Tuning a nanobody against ribonuclease VapC

The target was the bacterial ribonuclease VapC: MIVVDSSVWIDYFTGKNSPGVEKLDSLLGEELLAIGDLILVEVLQGFRADKDFRQARKLLLSLTVVNMLDTTIALKSAANFRTLRKKGITVRKTIDAIIATYCIENKITLLHSDKDFHPFHKYLKLKSAVAGT

The starting nanobody, numbered sequentially along its chain, was: EVQLVESGGGLVQPGGSLRLSCAASGFIFRHAFLSWVRQAPGKGLEWIGEILLLGATNYNPSLKSLVTISRDNSKNTLYLQMNSLRAEDTATYYCTAGVLRYGSEEPDMDYWGQGTTVTVSS

Folding the sequences together gives this model.
């Protein structure tokens, strides 16, 4: 199972031909793709026209949807944030720490194009999928 | 310019099979919502089904056992496979495309082909 981050979905819906979008296209139909509930929020909020929102919602809900935040993940996300801070790394977004922690704890690979996930890969065993890696 | 061109229509005997094609240009094909719609002579439009980004399909329940929608992103082509054709399947068959616009207040228009005619007759 691979969770696709909002950074890749937004590039996809913007029509960018990025390495992350190319990887997403290669996984379609060959791998179990999942979207987190928090990622749904980040992606869907950017659709301004109601018709586009409804169509994007239909598309994204056809994937496996996972609930990313509960008390266990919240506590572990806070601990991971503190661990990185002790290494001199400031995590800029709380939501990134939650997403990364969910994937680490469930041994799920994260497809992303966001450098903010690199410390979680380097220090906390996050599995990352990026084109060319 | 967006273009959708259907082909593969014609005369077919009852019980026969037919595959329709829809060649697409002028948009990013793999990012489009694609569908088939038909119109029998003297009747209204009937939605056949759609295919989504990940290959997920939704069908009109009354046609589900008779049709299969597929797409080939490398050829920018949408397909409709029809089996066990009956006289009531005589219609003009249209493909449609909708493209999402992230961050825009104006949604894209739905685009339609000119149609291809299927006649089911002895």
């Amino acid at each position: 199972m691979i969770v696709v981050d909002s950074s890749v979905w937004i590039d996809y819906f913007t029509g960018k031909n990025s390495p992350g979008v190319e990887k997403l296209d290669s996984l379609l139909g060959e791998e179990l793709l999942a979207i987190g509930d928090l990622i749904l929020v980040e992606v869907l909020q950017g659709f301004r026209a109601d018709k586009d929102f409804r169509q994007a919602r239909k598309l994204l809900l056809s994937l496996t949807v996972v609930n990313m935040l509960d008390t266990t993940i919240a506590l572990k996300s806070a601990a991971n944030f503190r661990t990185l801070r002790k290494k001199g790394i400031t995590v800029r977004k709380t939501i990134d720490a939650i997403i990364a922690t969910y994937c680490i704890e469930n041994k799920i690979t994260l497809l992303h194009s966001d450098k903010d996930f690199h410390p979680f890969h380097k220090y906390l065993k996050l599995k990352s999928a990026v084109a060319g890696t | 310019e967006v273009q959708l061109v259907e082909s593969g229509g014609g005369l077919v005997q009852p019980g026969g099979s037919l595959r329709l094609s829809c060649a697409a240009s002028g948009f990013i094909f793999r990012h489009a919502f694609l569908s088939w719609v038909r119109q029998a002579p003297g009747k209204g439009l009937e939605w056949i089904g759609e295919i989504l980004l990940l290959g997920a399909t939704n069908y009109n329940p009354s046609l589900k056992s008779l049709v299969t929608i597929s797409r080939d992103n490398s050829k920018n082509t949408l397909y409709l496979q029809m089996n066990s054709l009956r006289a009531e399947d005589t219609a003009t068959y249209y493909c449609t495309a909708g493209v999402l616009r992230y961050g825009s207040e104006e949604p894209d228009m739905d685009y339609w082909g000119q149609g291809t005619t299927v006649t089911v007759s002895s």

All structures and binding outcomes here were computed predictions, and none was measured in an experiment.

Trial 1 made the substitution L54I in the binder's CDR2, where leucine lay against target residues L28 and L63. With this change, engagement with the target was predicted to be enhanced, and the variant became the current lead. I54 kept L63 and touched S62 in place of L28, while binder H31 gained a hydrogen bond to target D25. Branching closer to the backbone may have suited this spot at the end of a target helix.

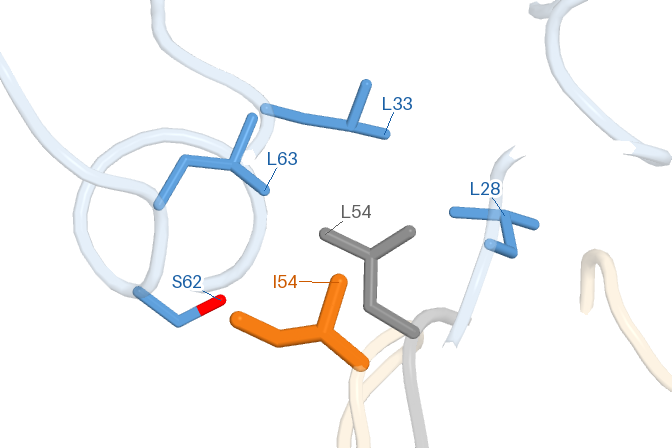
L54I, with the old side chain in gray, the new one in orange and target residues L28, L33, S62 and L63 in blue. The close-ups each come from a single predicted structure, whose polar contacts are dashed; the text follows the consensus of the predictions, so the two can differ.

Trial 2 introduced Y102D in CDR3. The tyrosine rested against target I10, F13, T14, G46 and F47 and hydrogen-bonded to the backbone of V43. The substitution was predicted to weaken binding greatly and was discarded. The aspartate variant could not be placed reliably, so its contacts were unknown. A short, charged side chain was probably a poor replacement for a ring in this largely nonpolar pocket.

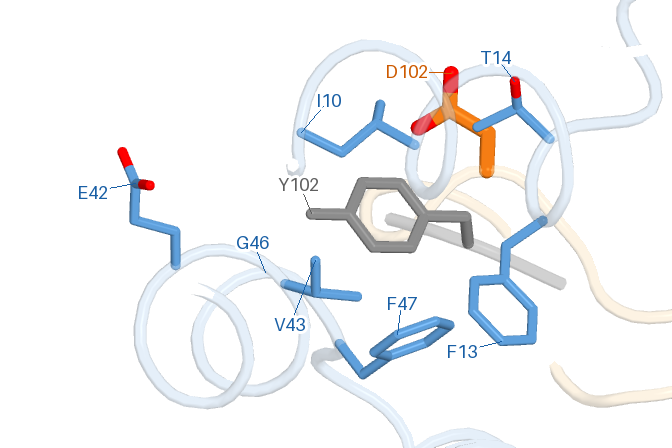
Y102D among target residues I10, F13, T14, V43, G46 and F47.

Trial 3 tested M109P in CDR3, where methionine had no lasting contact with the target. The computed verdict was an improvement, and P109 joined the current lead. The proline only grazed target K51, but neighboring binder residue D108 gained a backbone hydrogen bond to that lysine. Proline restricts backbone rotation, so it may have helped by holding the loop in a useful shape.

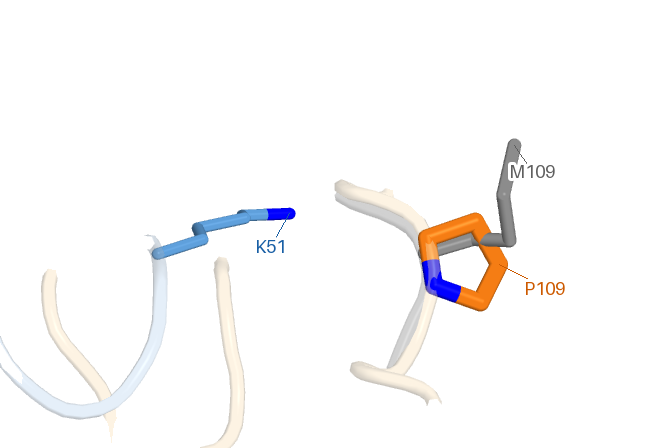
M109P beside target residue K51.

Trial 4 made L53P in CDR2, replacing a leucine that touched target W9, Y12, L28 and L59. The prediction placed the variant above the current lead, and it was carried forward. P53 retained only L59. Binder I54 also reached L59, while binder Y102 lost its contact with target T14. The contacts alone did not explain the gain, though a stiffer CDR2 turn might have outweighed the lost packing.

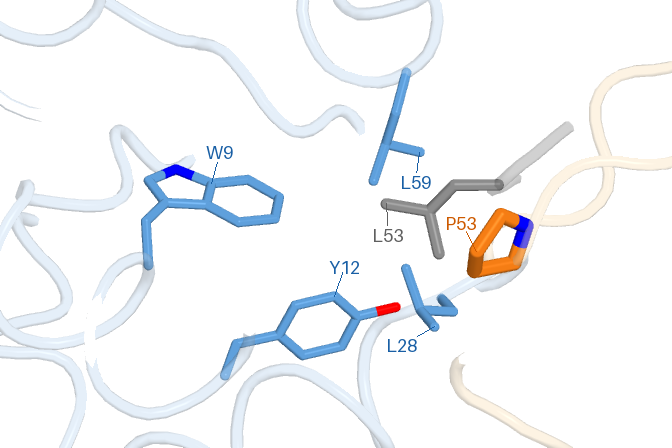
L53P with target residues W9, Y12, L28 and L59.

Trial 5 brought H31R to CDR1, where histidine leaned on target Y12. The expected outcome was essentially no change in binding, so H31 stayed. Arginine kept the Y12 contact, hydrogen-bonded to target N17 and the backbones of Y12 and K16, and formed a salt bridge with D25. The cost of ordering a long side chain and stripping away its water may have offset these new bonds.

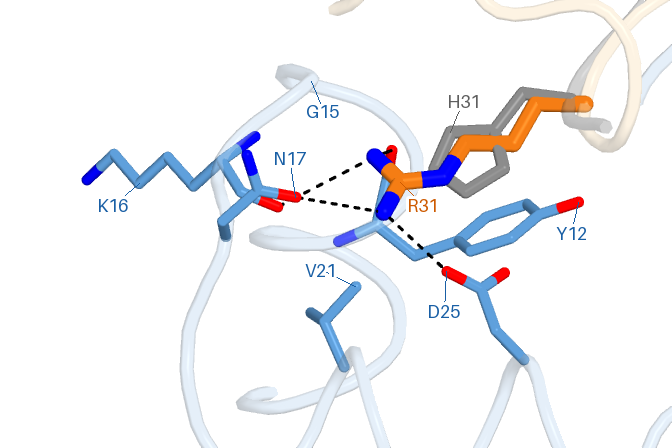
H31R near target residues Y12, K16, N17 and D25.

Trial 6 tested L52G, removing a CDR2 side chain that lay against K58 and L59 on a target helix. This variant was modelled as binding worse, and leucine was retained. Glycine made no stable contact, and binder I54 lost touch with target L63. The leucine probably both covered the helix surface and supported the loop, which glycine would have left more flexible.

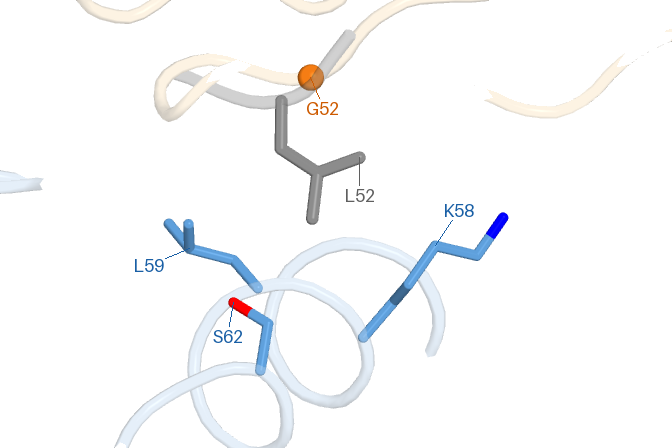
L52G facing target residues K58, L59 and S62.

Trial 7 introduced G103W in CDR3, where glycine shared a backbone hydrogen bond with target G46. With tryptophan there, engagement was predicted to be roughly preserved, and the current lead kept G103. W103 maintained that bond, rested against G46 and added a backbone hydrogen bond to target R48. The backbone of binder R101 also bonded to target D52, and binder Y102 regained target T14. There was evidently room for a large ring, but the added contacts brought no clear benefit.

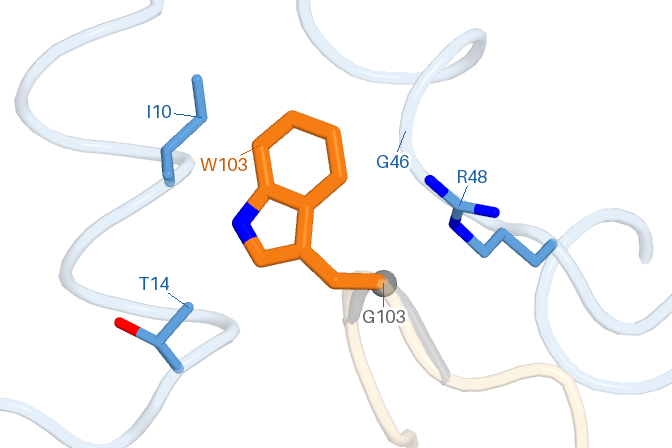
G103W with target residues I10, T14, G46 and R48.

Trial 8 made I54N in CDR2, where isoleucine by then touched target L28, L59, S62 and L63. The substitution was predicted to strengthen binding, and N54 replaced I54 in the current lead. Asparagine stayed in contact with the leucines and hydrogen-bonded to S62, while binder R101 gained a backbone hydrogen bond to target D52. The amide likely suited a surface where a serine hydroxyl sat among nonpolar groups, offering a bond that neither leucine nor isoleucine side chains could make.

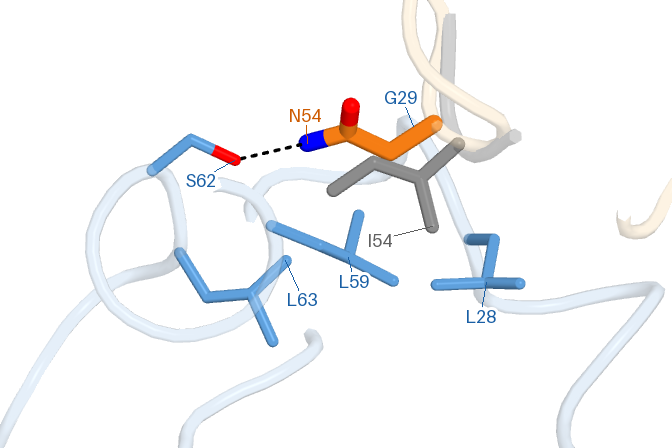
I54N among target residues L28, L59, S62 and L63.

Trial 9 tried H31R again, on the updated current lead. Here histidine touched target Y12 and hydrogen-bonded to both its backbone and D25. The computed verdict was no appreciable change, and H31 remained. Arginine lay against Y12, bonded to N17 and the K16 backbone, and made a salt bridge with D25. However, binder I28 lost target G15, and binder R101 lost its bond to target D52, so gains and losses may have cancelled.

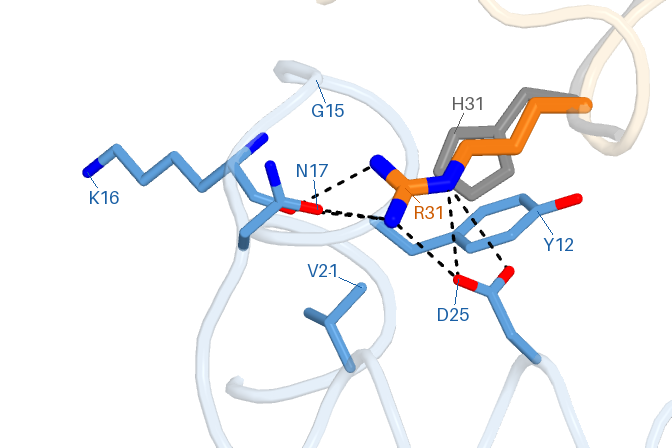
H31R with target residues Y12, G15, K16, N17 and D25.

Trial 10 tested N58D in CDR2, where asparagine only brushed target K58. The prediction put the variant about level with the current lead, and it was not adopted. Aspartate formed a salt bridge with K58. That lysine already had a partner in binder E50, which may be why another acid added little.

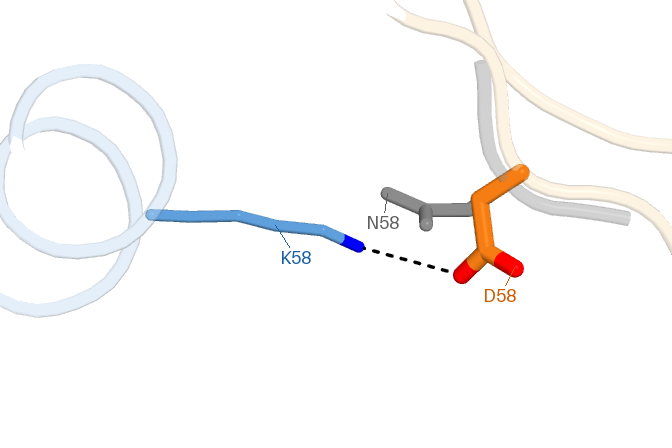
N58D beside target residue K58.

Trial 11 brought F33N to CDR1, where the phenylalanine ring covered target Q55 and L59. The expected outcome was a decline in binding, so F33 was kept. Asparagine hydrogen-bonded to Q55 but gave up L59. In CDR3, binder L100 lost target F47, and binder Y102 lost its bond to the target's V43 backbone. Unlike at position 54, the amide apparently gained its hydrogen bond at the expense of important packing.

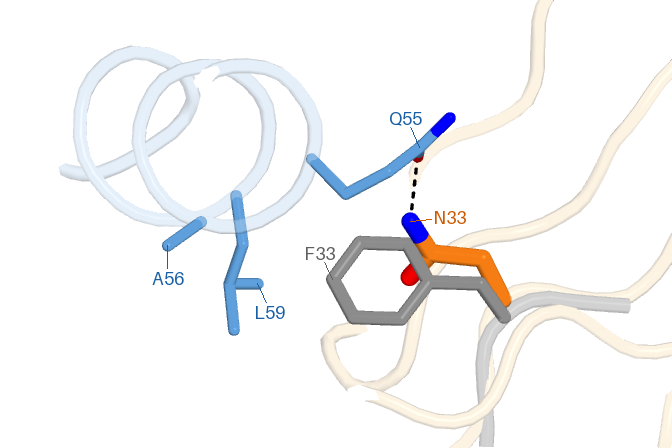
F33N facing target residues Q55, A56 and L59.

Trial 12 reversed a CDR3 charge with E105K, where glutamate lay alongside target R48. This variant was modelled as binding much the same, and E105 stayed. Lysine still rested against R48 despite bringing like charges close together, and binder H31 lost its bond to the target's Y12 backbone. The contact with R48 seemed to depend little on charge, perhaps because water screened the side-chain tips.

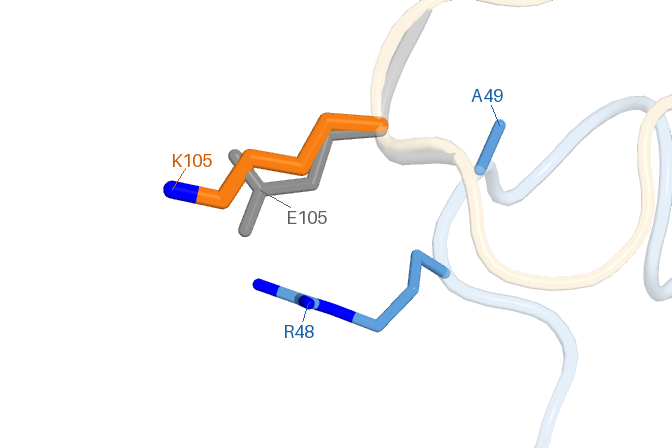
E105K near target residues R48 and A49.

Trial 13 introduced Y102T in CDR3. In the current lead, the tyrosine touched target I10, F13, G46 and F47 and bonded to the V43 backbone. With threonine there, engagement was predicted to be impaired, and the substitution was dropped. T102 touched only T14 and F47, and binder L100 lost contact with target D52. Threonine was probably too short to fill the space the ring had occupied.

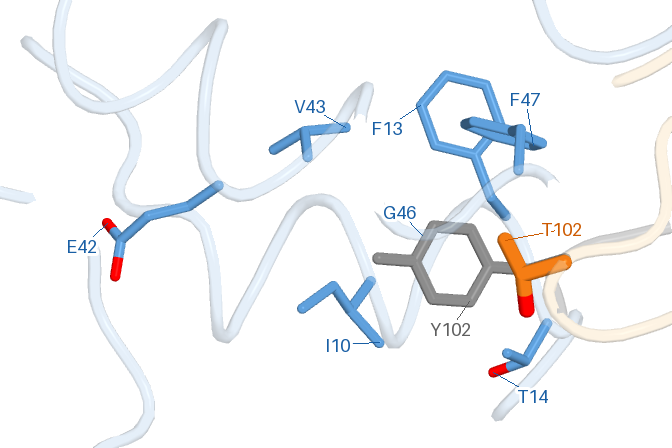
Y102T among target residues I10, F13, T14, V43, G46 and F47.

Trial 14 made Y102K, replacing the same ring and its bond to target V43. The substitution was predicted to weaken binding greatly, and tyrosine was retained. Lysine reached target I10, F13, T14, G46 and F47 and shared a backbone hydrogen bond with F13. Elsewhere, binder I28 lost target G15, while binder H31 and R101 lost their hydrogen bonds to target Y12 and D52, respectively. As with aspartate, the likely problem was a charge in nonpolar surroundings, however many neighbors the side chain touched.

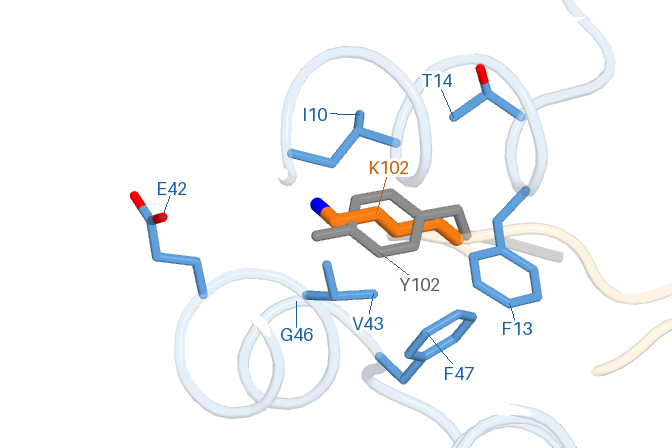
Y102K among target residues I10, F13, T14, V43, G46 and F47.

Trial 15 tested Y102F, removing only the hydroxyl through which tyrosine could bond to the target's V43 backbone. The computed verdict was little or no change, and the current lead kept Y102. Phenylalanine lost that bond but preserved the contacts with target I10, F13, G46 and F47. Together with the other substitutions here, this suggested that the aromatic ring mattered much more than the hydroxyl.

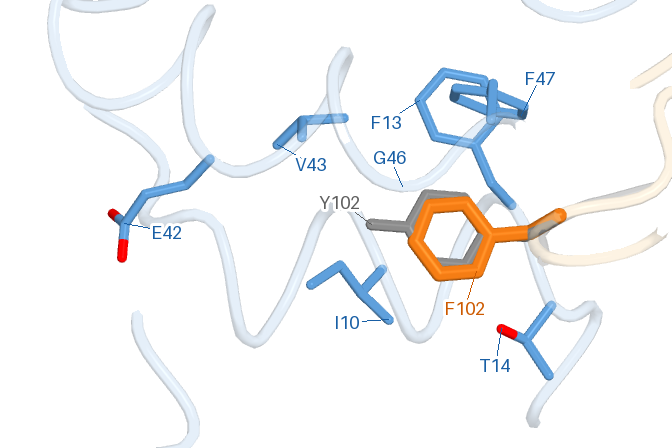
Y102F among target residues I10, F13, T14, V43, G46 and F47.

Trial 16 made R101K in CDR3, where arginine hydrogen-bonded through its backbone to target D52. The prediction placed the variant roughly level with the current lead, so R101 stayed. Lysine made the same bond, probably because a backbone interaction could be supported equally well by either long, positive residue.

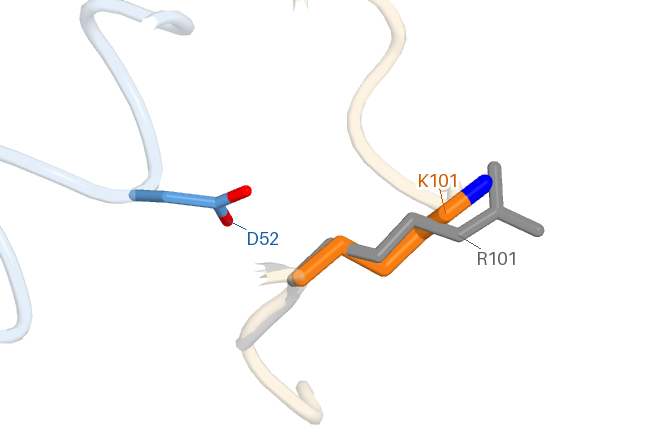
R101K beside target residue D52.

The best design overall carried L53P, L54N (by way of I54) and M109P. It was predicted to bind far better than the start, with a confidently modelled interface, and its sequence was: EVQLVESGGGLVQPGGSLRLSCAASGFIFRHAFLSWVRQAPGKGLEWIGEILPNGATNYNPSLKSLVTISRDNSKNTLYLQMNSLRAEDTATYYCTAGVLRYGSEEPDPDYWGQGTTVTVSS

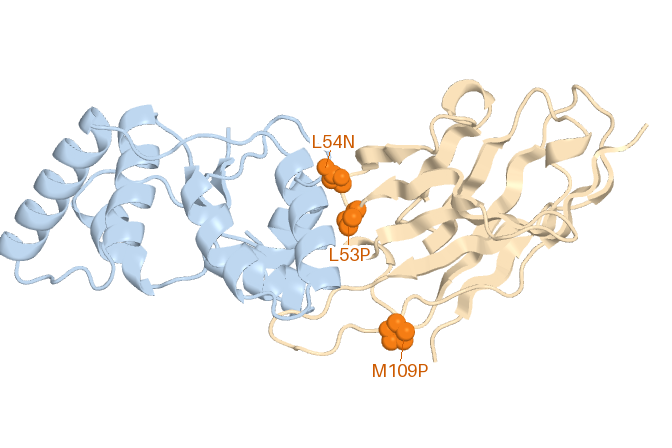
The whole final complex, with the target in pale blue, the binder in pale orange and the side chains that differ from the start as orange spheres.

Against VapC, the predictions favored above all an aromatic ring at binder position 102, either tyrosine or phenylalanine, in the pocket formed by target I10, F13, G46 and F47. They also favored substantial nonpolar side chains at binder positions 33 and 52, covering the target helix that carried Q55, K58 and L59. Asparagine was the preferred residue tried at binder position 54, where it combined packing with a hydrogen bond to target S62. Prolines were favored at binder positions 53 and 109, possibly for their effect on loop shape.

Binder L100 lay between target F13, F47 and the same helix, and binder R30, E50 and D110 formed salt bridges with target D25, K58 and K51, respectively. These positions were never varied, so their importance remained untested.

Extra contacts at binder positions 31, 58 and 103 brought no clear predicted gain, and lysine was tolerated at 101 and 105. The changes to avoid, according to the predictions, were glycine at 52, a small polar residue at 33 or 102, and especially a charge of either sign at 102.